# Reading a Helix Against a Sugar Epimerase, One Mutation at a Time

## The surface and the helix that covers it

The binder covered a patch of its target built mostly from loops, with the edge of a strand and a short helix beside them. The patch was mixed in character: acidic and basic side chains lay close to an aromatic ring, small nonpolar residues and stretches of exposed backbone. The target was dTDP-4-dehydrorhamnose 3,5-epimerase from *Hymenobacter*, an enzyme of the pathway that makes the activated sugar dTDP-L-rhamnose. The sequence used may be a single domain of it.

Target sequence: MEIKHHALAGVIEFTPRVFGDPRGAFFESFSARIMQEAGAVGNWVQDNQSSSGVGVLRGLHFQRPPHSQAKLVRVAAGRVVDVVVDLRRSSATYGQHVKVELDARRCNMLYVPTGFAHGFMALEENTLFLYKCTDYYAPGSEGGLRWNDPTLGIDWGIDAPLVSDKDRVLPLFADFDSPFE

The binder was a minibinder of 94 residues, folded into helices joined by short loops.

Starting design: GIEEVKKKLEEIREKLAKKDNTREELRELVKELREIVDEMIKNLGIDDPDLQRAINKLENDFSKYRDLSKARAKIQAVYLLAKRIAEKEEKKRQ

Folding the sequences together gives this model.
């Protein structure tokens, strides 16, 4: 397991060892021991999956305390640009983001701590995005930030992604009062 | 030039990194941000309406923030917007 700590404290990328032969390949897509040893803490209670066509962008999303979520995200098919934004008000990197390509062929995964907004844009048709969460879906605690916010300055690589009506009208960062410390 | 603005913005980031700023120190940072925004307009021709709205709102609301953590976060947000605009303009001029 290769482990990379990103510039935003607590954001951790995992690249597993992949065992291949003529029949296919095997890798550990999750190990609670490895997550804990790397500091990717969480009580993993829910797994989610989505399917997206190329240019579909989902985000930026989070859940407010007391239903905050850490996530472990990966791609089972296809490829995405994955973006996380630091929303911890006491963080030296508040409002900064990292952009990571997740690719089913590389099998890399990203740990997103609580206190981050998360989003992704599919780079291939039929992209299967999978993630584990540390708390259940809580619709009353949903929050988000607009994908094309000028303060966040995220370069997704295209000008006109396919964005849901809900995500298109999420708050701008300038008007945002973060619920995270 | 733009490099000088970026240097002044980095100094603001360094002061914010203390995290134990007093209200008076934060108030001074708001004044420094205003000066930088004015310099961007006057000396560099960079007049961004979102940045103007952001700095105006910060100045008007600063005395209303009872939570210094919130005040600090709002200052960081304006700093980051100014930084993004300066970086974008620098790339255009290259």

No structure or outcome here was measured: each reported effect rests on how a structure prediction model scored the interface.

In the starting model, helix 4 of the binder made nearly all the contacts. At its beginning, binder K70 and K74 both formed salt bridges with target D177, and K74 also hydrogen-bonded to the backbone of target F176. Just before the helix, binder D67 paired with target R89 but sat near target E181, which is also negative. Binder R72 reached the backbone of R89. Farther along, A73 packed against R89 and Y94, Q76 against Y94, A77 against F173, L80 against G95 and L81 against T151. Near the end, R84 hydrogen-bonded to the backbone of L152.

## The charged end, and the serine beside it

The first variant was A17L/D67K/K70R. Binder A17, on helix 1, had no steady contact with the target. D67 had its salt bridge with R89 and its uneasy closeness to E181, and K70 had its salt bridge with D177. Here's what the three mutations together were predicted to do to this binder: raise its affinity. All three were carried forward as the running best. L17 now packed on target A92, R70 kept the salt bridge with D177, and K67 sat near R89, a like charge. Elsewhere, S69 gained a hydrogen bond to E181, and R84 gained one to the backbone of T151. Removing a negative charge from beside E181 may have helped, as may the new nonpolar contact at L17, but the variant could not separate them.

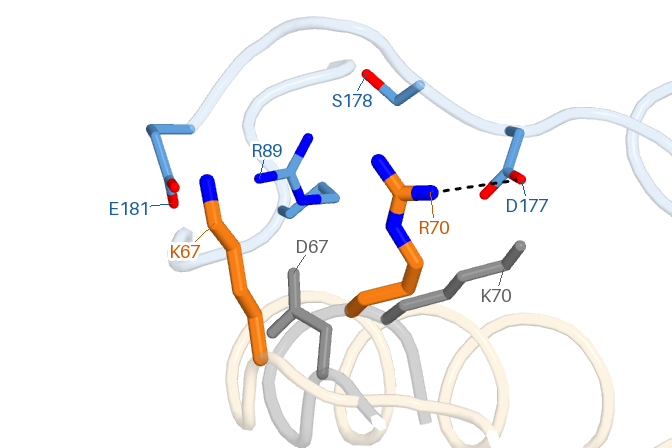
Close-up of D67K and K70R near target residues R89, D177, S178 and E181, with the old side chains in gray, the new ones in orange and the target's residues in blue. In every panel, a dashed line is a polar contact in that particular model; the text goes by what most predictions agree on, which may be fewer bonds.

The next variant, R84W, moved to the other end of helix 4. R84 hydrogen-bonded to the backbone of target T151 and L152 and packed on T151. If R84W were tested, it would be expected to come out far behind the running best, so R84 stayed. The model could not place the tryptophan with confidence, which left no new contacts to read. A plausible reason is that a bulky, mostly nonpolar side chain is a poor substitute for arginine's hydrogen bonds.

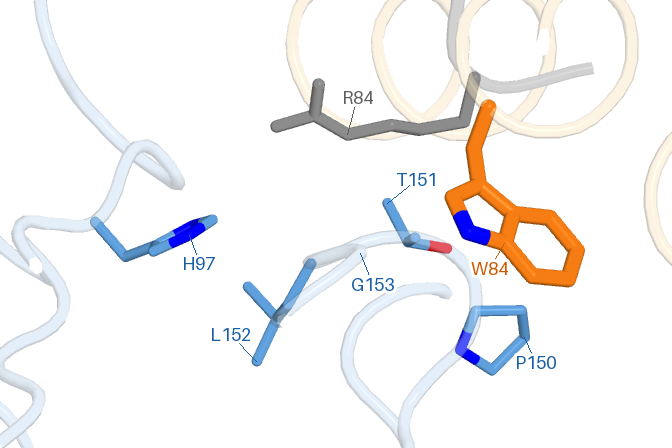
Close-up of R84W near target residues H97, P150, T151, L152 and G153.

S69Q returned to the start of the helix, where S69 hydrogen-bonded to target E181. Under S69Q, the interface with the target was predicted to become much weaker, and the mutation was dropped. The glutamine had no reliable position in the model. Since glutamine is polar too, lost polarity is an unlikely explanation; its greater size may have been the problem.

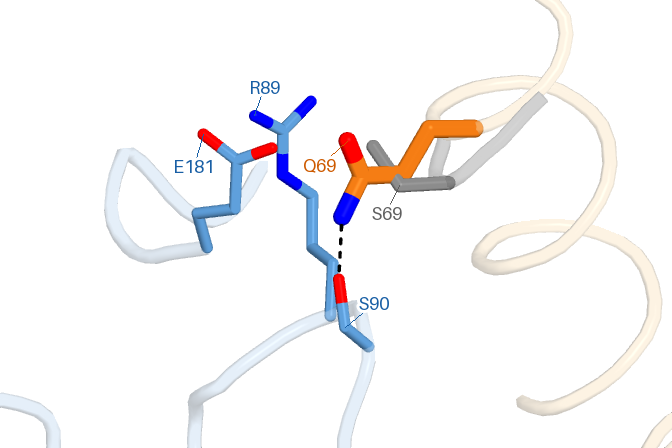
Close-up of S69Q near target residues R89, S90 and E181.

R70S/A73G/K74L changed three neighbors at once. R70 held its salt bridge with D177, A73 packed on R89 and Y94, and K74 combined a salt bridge to D177 with a hydrogen bond to the backbone of F176. Here's what the set was predicted to do to this binder: lower its affinity by a wide margin. The running best was unchanged. S70 still hydrogen-bonded to D177, but G73 made only slight contact with R89 and Y94, and L74 only grazed A174 through D177. Binder K57 now packed on D175, A77 packed on A174, and the backbone of S69 hydrogen-bonded to R89. Against that, L17 lost A92, L80 lost G95, and K67 no longer sat near R89. Putting nonpolar leucine in place of lysine near acidic D175 and D177 was probably part of the cost, though the three mutations cannot be told apart.

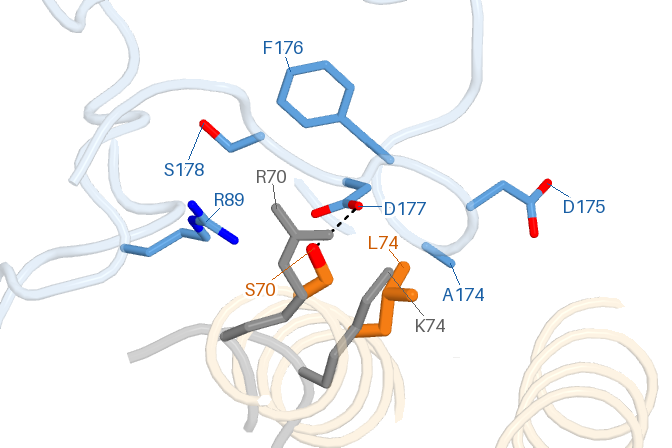
Close-up of R70S and K74L near target residues R89, A174, D175, F176, D177 and S178.

## The far end of helix 4, around T151

A73L/L81Q/R84H ran along the length of the helix. A73 packed on R89 and Y94, L81 packed on T151, and R84 held the backbone of T151 and L152 while also packing on T151. If this variant were tested, it would be expected to finish far behind the running best, which stood as before. None of the three new side chains was placed confidently. Polar glutamine may have been a poor match where leucine had packed, but no single mutation can be blamed.

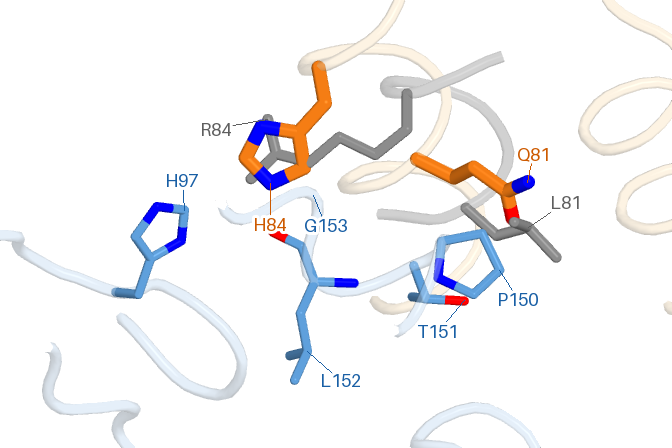
Close-up of L81Q and R84H near target residues H97, P150, T151, L152 and G153.

L81D tested that leucine by itself, again starting from its packing on T151. Under L81D, the interface was predicted to become much weaker, and L81 was kept. The aspartate's position was too uncertain to interpret. The likely reason is simple: a short, charged side chain cannot replace leucine's nonpolar packing.

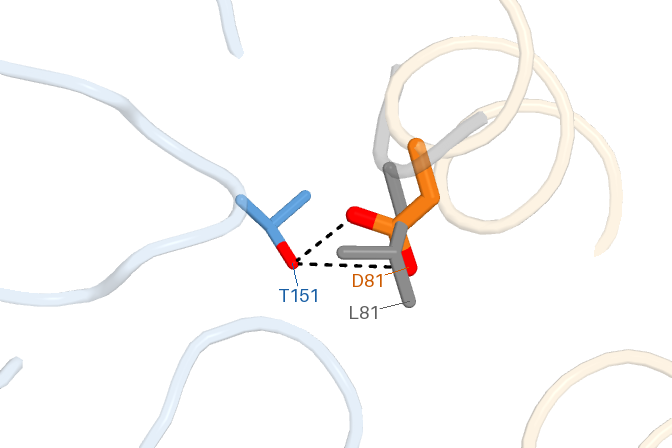
Close-up of L81D near target residue T151.

L17I/Q76F/L81Q touched three separate contacts. L17 packed on A92. Q76 hydrogen-bonded to the backbone of A92 and Y94 and packed on the Y94 side chain, while L81 packed on T151. Here's what the trio was predicted to do to this binder: lower its affinity greatly. Nothing was carried forward. The model gave no dependable placement for any of the three. L81Q had now appeared in two failing sets, which is suggestive, but neither set isolated it.

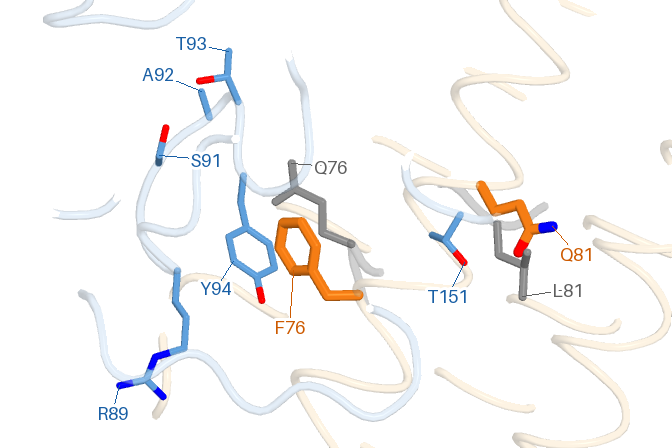
Close-up of Q76F and L81Q near target residues R89, S91, A92, T93, Y94 and T151.

## The middle of helix 4, between Y94 and D177

I41V/Q76M/K83L came back to position 76. Q76 still had its backbone hydrogen bonds to A92 and Y94 and its packing on Y94; I41, on helix 2, and K83, on helix 4, had no steady contact with the target. If this variant were tested, it would be expected to come out ahead of the running best, and all three mutations were carried forward. M76 gave up the hydrogen bonds but kept its packing on Y94, while V41 and L83 still made no steady target contact. Methionine's nonpolar side chain may suit the aromatic ring of Y94, although the other two mutations could have contributed.

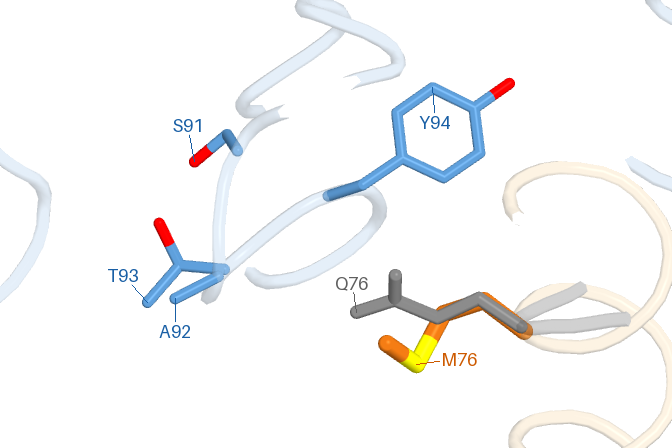
Close-up of Q76M near target residues S91, A92, T93 and Y94.

A73E placed an acid where the small A73 had packed on R89 and Y94. Under A73E, the interface was predicted to become much weaker, and alanine was retained. The glutamate gained contacts on paper: it still packed on R89 and Y94, and it hydrogen-bonded to Y94 and to the backbone of S178, which R70 now reached as well. But it also brought a negative charge close to D177, and that repulsion is the likeliest cost. A longer list of contacts did not mean a better interface.

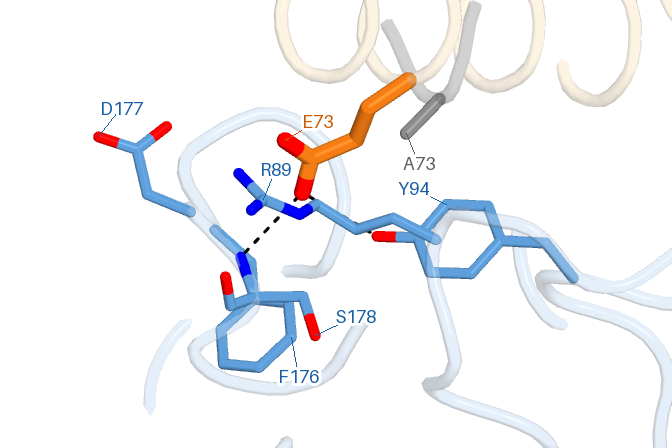
Close-up of A73E near target residues R89, Y94, F176, D177 and S178.

K74I removed the lysine that bridged to D177 and held the backbone of F176. Here's what K74I was predicted to do to this binder: lower its affinity, plainly but not drastically. K74 was kept. I74 packed on D175 instead, K57 also packed there, and binder R13 gained a hydrogen bond to the backbone of A92. A nonpolar side chain against an acidic residue is probably a poor match.

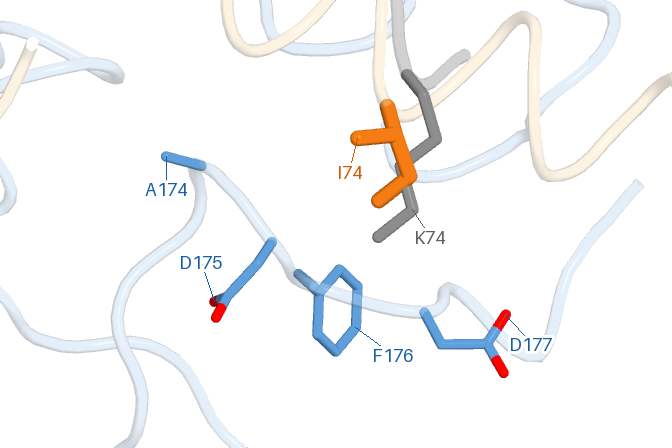
Close-up of K74I near target residues A174, D175, F176 and D177.

K74H gave the same position a polar ring in place of the lysine and its two interactions. If K74H were tested, it would be expected to come out about level with the running best, and it was not carried forward. H74 made only slight contact with A174. K57 packed on D175, S69 hydrogen-bonded to R89 and R70 packed on R89, while R84 lost its hydrogen bond to the backbone of L152. These changes do not clearly explain the tie, but they do suggest that the salt bridge from K74 was not indispensable.

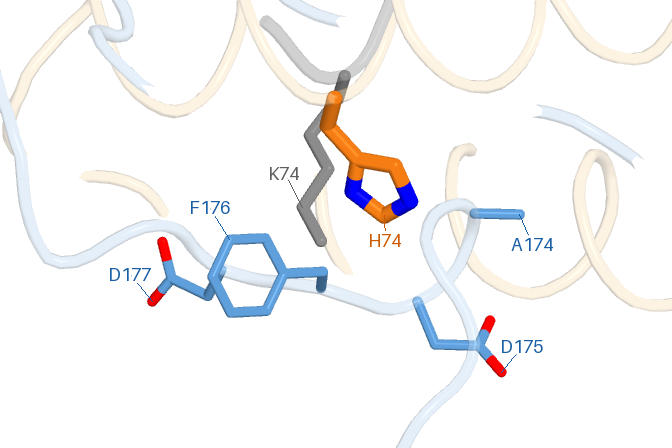
Close-up of K74H near target residues A174, D175, F176 and D177.

S69D/K74I/R84H combined the isoleucine with changes at two other contacts. S69 hydrogen-bonded to E181, K74 held F176 and D177, and R84 held the backbone of T151 and L152 and packed on T151. Under this variant, the interface was predicted to become much weaker, so all three original residues stayed. None of the new side chains settled into a trustworthy position. The drop was larger than for K74I alone, so something in the rest of the set probably added to the cost; an aspartate near E181, negative beside negative, is one candidate.

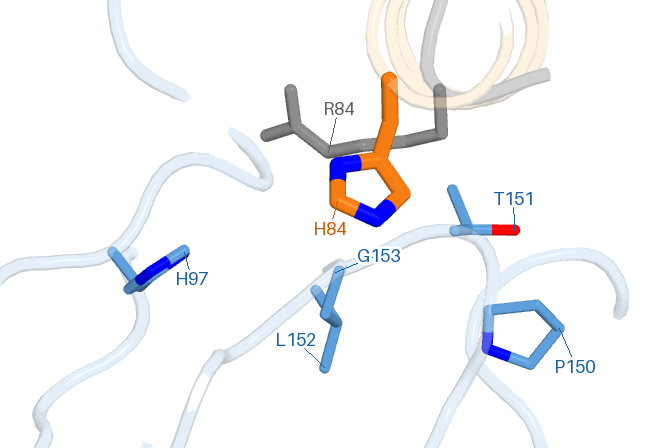
Close-up of R84H near target residues H97, P150, T151, L152 and G153.

## Behind the interface, and back to its edges

N21V changed a loop residue of the binder that had no steady contact with the target. Here's what N21V was predicted to do to this binder: raise its affinity. It became part of the running best. V21 did not touch the target either; the one gain was a hydrogen bond from S69 to R89. How a distant loop residue could bring that about is not explained by the contacts.

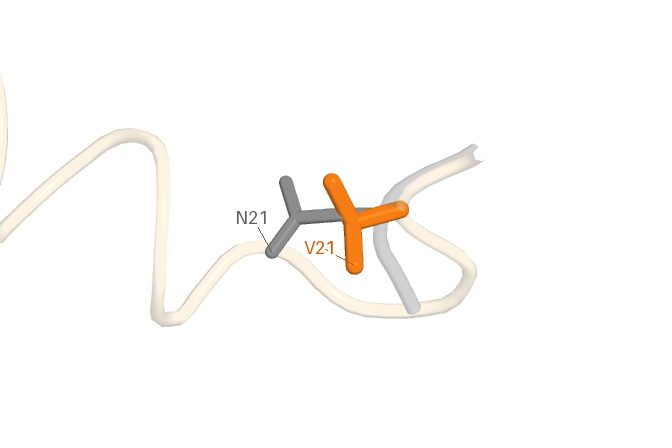
Close-up of N21V on the binder, with no target residue close enough to be drawn.

S69Y/K74W/A77T introduced two large aromatic residues. S69 hydrogen-bonded to R89 and E181, K74 kept its links to F176 and D177, and A77 packed on F173. If this variant were tested, it would be expected to fall far behind the running best, and it was set aside. Y69 packed on R89 and S90 and kept a hydrogen bond to E181; W74 packed on D175, F176 and D177; T77 packed on F173 and A174. Meanwhile R72 lost its hydrogen bond to the backbone of R89, and R70 replaced K67 as the like charge near R89. The bulk of the new side chains may have disturbed the contacts around them, but the set does not show which one mattered most.

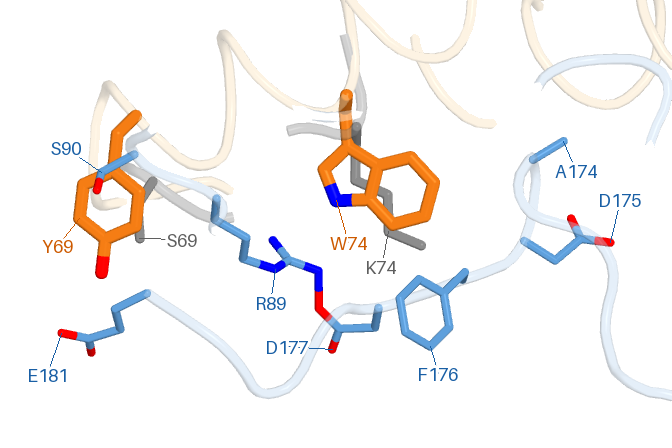
Close-up of S69Y and K74W near target residues R89, S90, A174, D175, F176, D177 and E181.

M40F/K67E/R70T revisited the charged end. M40, on helix 2, had no steady target contact, K67 sat near the like charge of R89, and R70 bridged to D177. Under this variant, the interface was predicted to become neither clearly stronger nor clearly weaker, and the running best stayed in place. E67 formed a salt bridge with R89 but sat near the like charge of E181, T70 hydrogen-bonded to R89, and F40 remained out of steady contact. The salt bridge gained at R89 may have offset the one lost at D177.

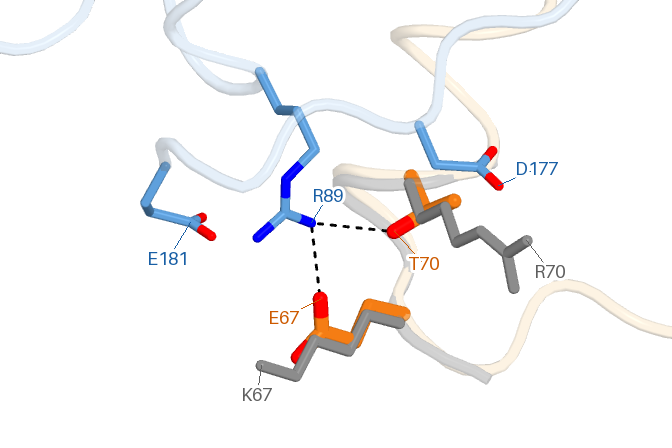
Close-up of K67E and R70T near target residues R89, D177 and E181.

I12V trimmed a helix 1 residue with no steady target contact. Here's what I12V was predicted to do to this binder: leave its affinity about unchanged. It was not adopted. V12 made no steady contact either, which fits a small change between two nonpolar residues away from the interface.

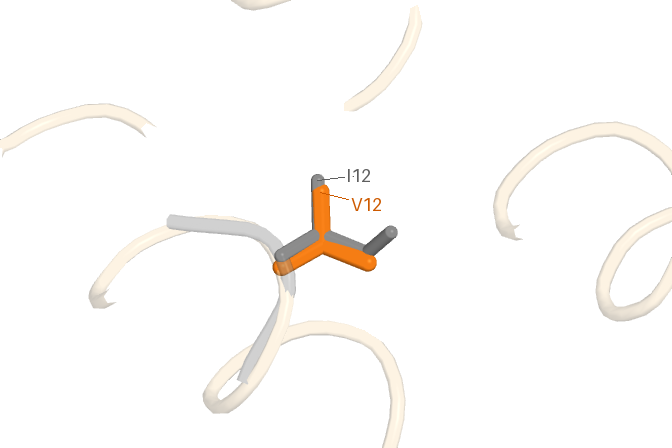
Close-up of I12V on the binder, with no target residue close enough to be drawn.

E39Y, on helix 2, also altered a residue without steady target contact. If E39Y were tested, it would be expected to come out roughly level with the running best, and E39 was kept. Y39 did not reach the target, so the contacts offered no reason for a shift in either direction.

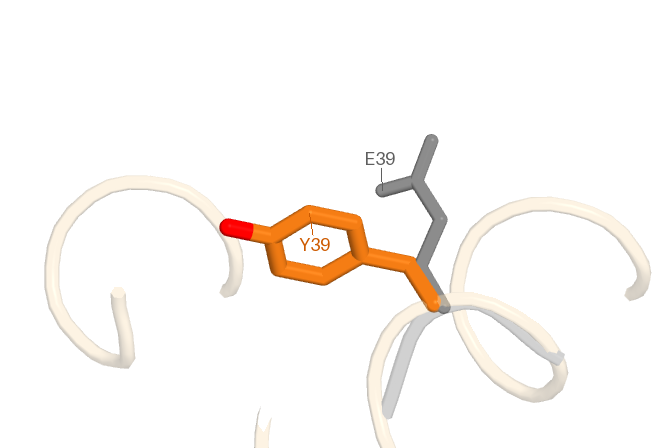
Close-up of E39Y on the binder, with no target residue close enough to be drawn.

R53L/R70L/L81E joined a helix 3 residue without steady target contact, R53, to two that had it: R70, bridged to D177, and L81, now packed on both P150 and T151. Under this variant, the interface was predicted to become weaker, and none of the mutations was kept. L70 packed on R89, E81 made only slight contact with T151 and A174, L53 still had no steady contact, and K74 packed on D177. Trading a nonpolar contact for a charged side chain at 81 may explain much of the loss, but the loss of R70's salt bridge came with it.

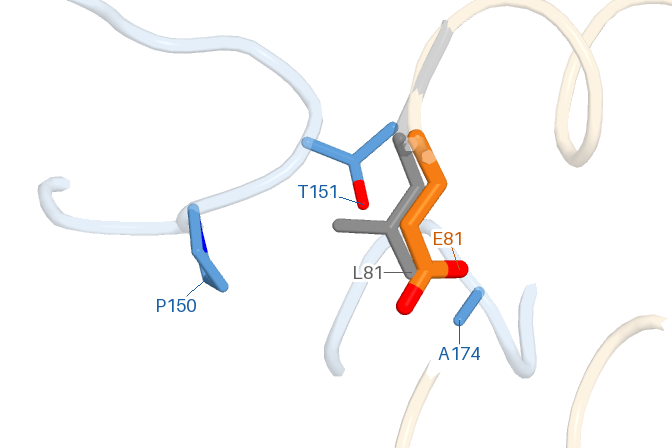
Close-up of L81E near target residues P150, T151 and A174.

## The design that came out best

The best design was therefore the running best set by N21V. It carried A17L, N21V, I41V, D67K, K70R, Q76M and K83L, and was predicted to be far better than the starting design.

Best design: GIEEVKKKLEEIREKLLKKDVTREELRELVKELREIVDEMVKNLGIDDPDLQRAINKLENDFSKYRKLSRARAKIMAVYLLALRIAEKEEKKRQ

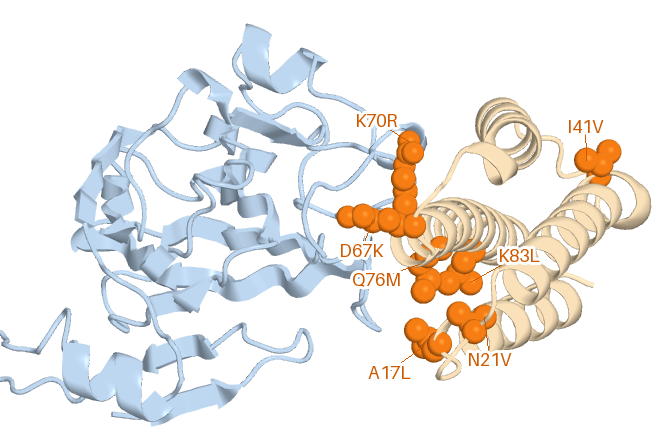
The whole final complex, with the target in pale blue, the binder in pale orange and the side chains that differ from the start as orange spheres.

## What this target wants from a binder

The predictions favor one helix that changes character along its length. Near T151, they favor leucine at 81: aspartate alone was strongly disfavored, and glutamine and glutamate appeared only in losing sets. At 84 they favor arginine, which can reach the backbone of T151 and L152. Tryptophan alone did badly there, and histidine failed only in company.

Against R89 and Y94, position 73 seems to want a small, uncharged residue. Glutamate alone was costly, while the evidence against leucine and glycine comes from mixed sets. Methionine at 76 is a reasonable partner for Y94, though it arrived with two other mutations.

At the acidic end, serine is favored at 69, where glutamine alone was much worse and aspartate and tyrosine fell within losing sets. Position 74 suits lysine, tolerates histidine and disfavors isoleucine; leucine and tryptophan also lost, but in combination. Positions 67 and 70 look more forgiving: lysine and arginine were part of an improvement, yet a set with glutamate and threonine there came out about level. Contacts at R72, A77 and L80 support the interface, but R72 and L80 were never varied, and A77 was changed only within a losing set.

The broad advice is to match nonpolar to nonpolar, keep added negative charge away from D177 and E181, and be wary of bulk at tight positions. N21V adds a caution: a residue far from the target can shift a prediction for reasons its contacts do not reveal.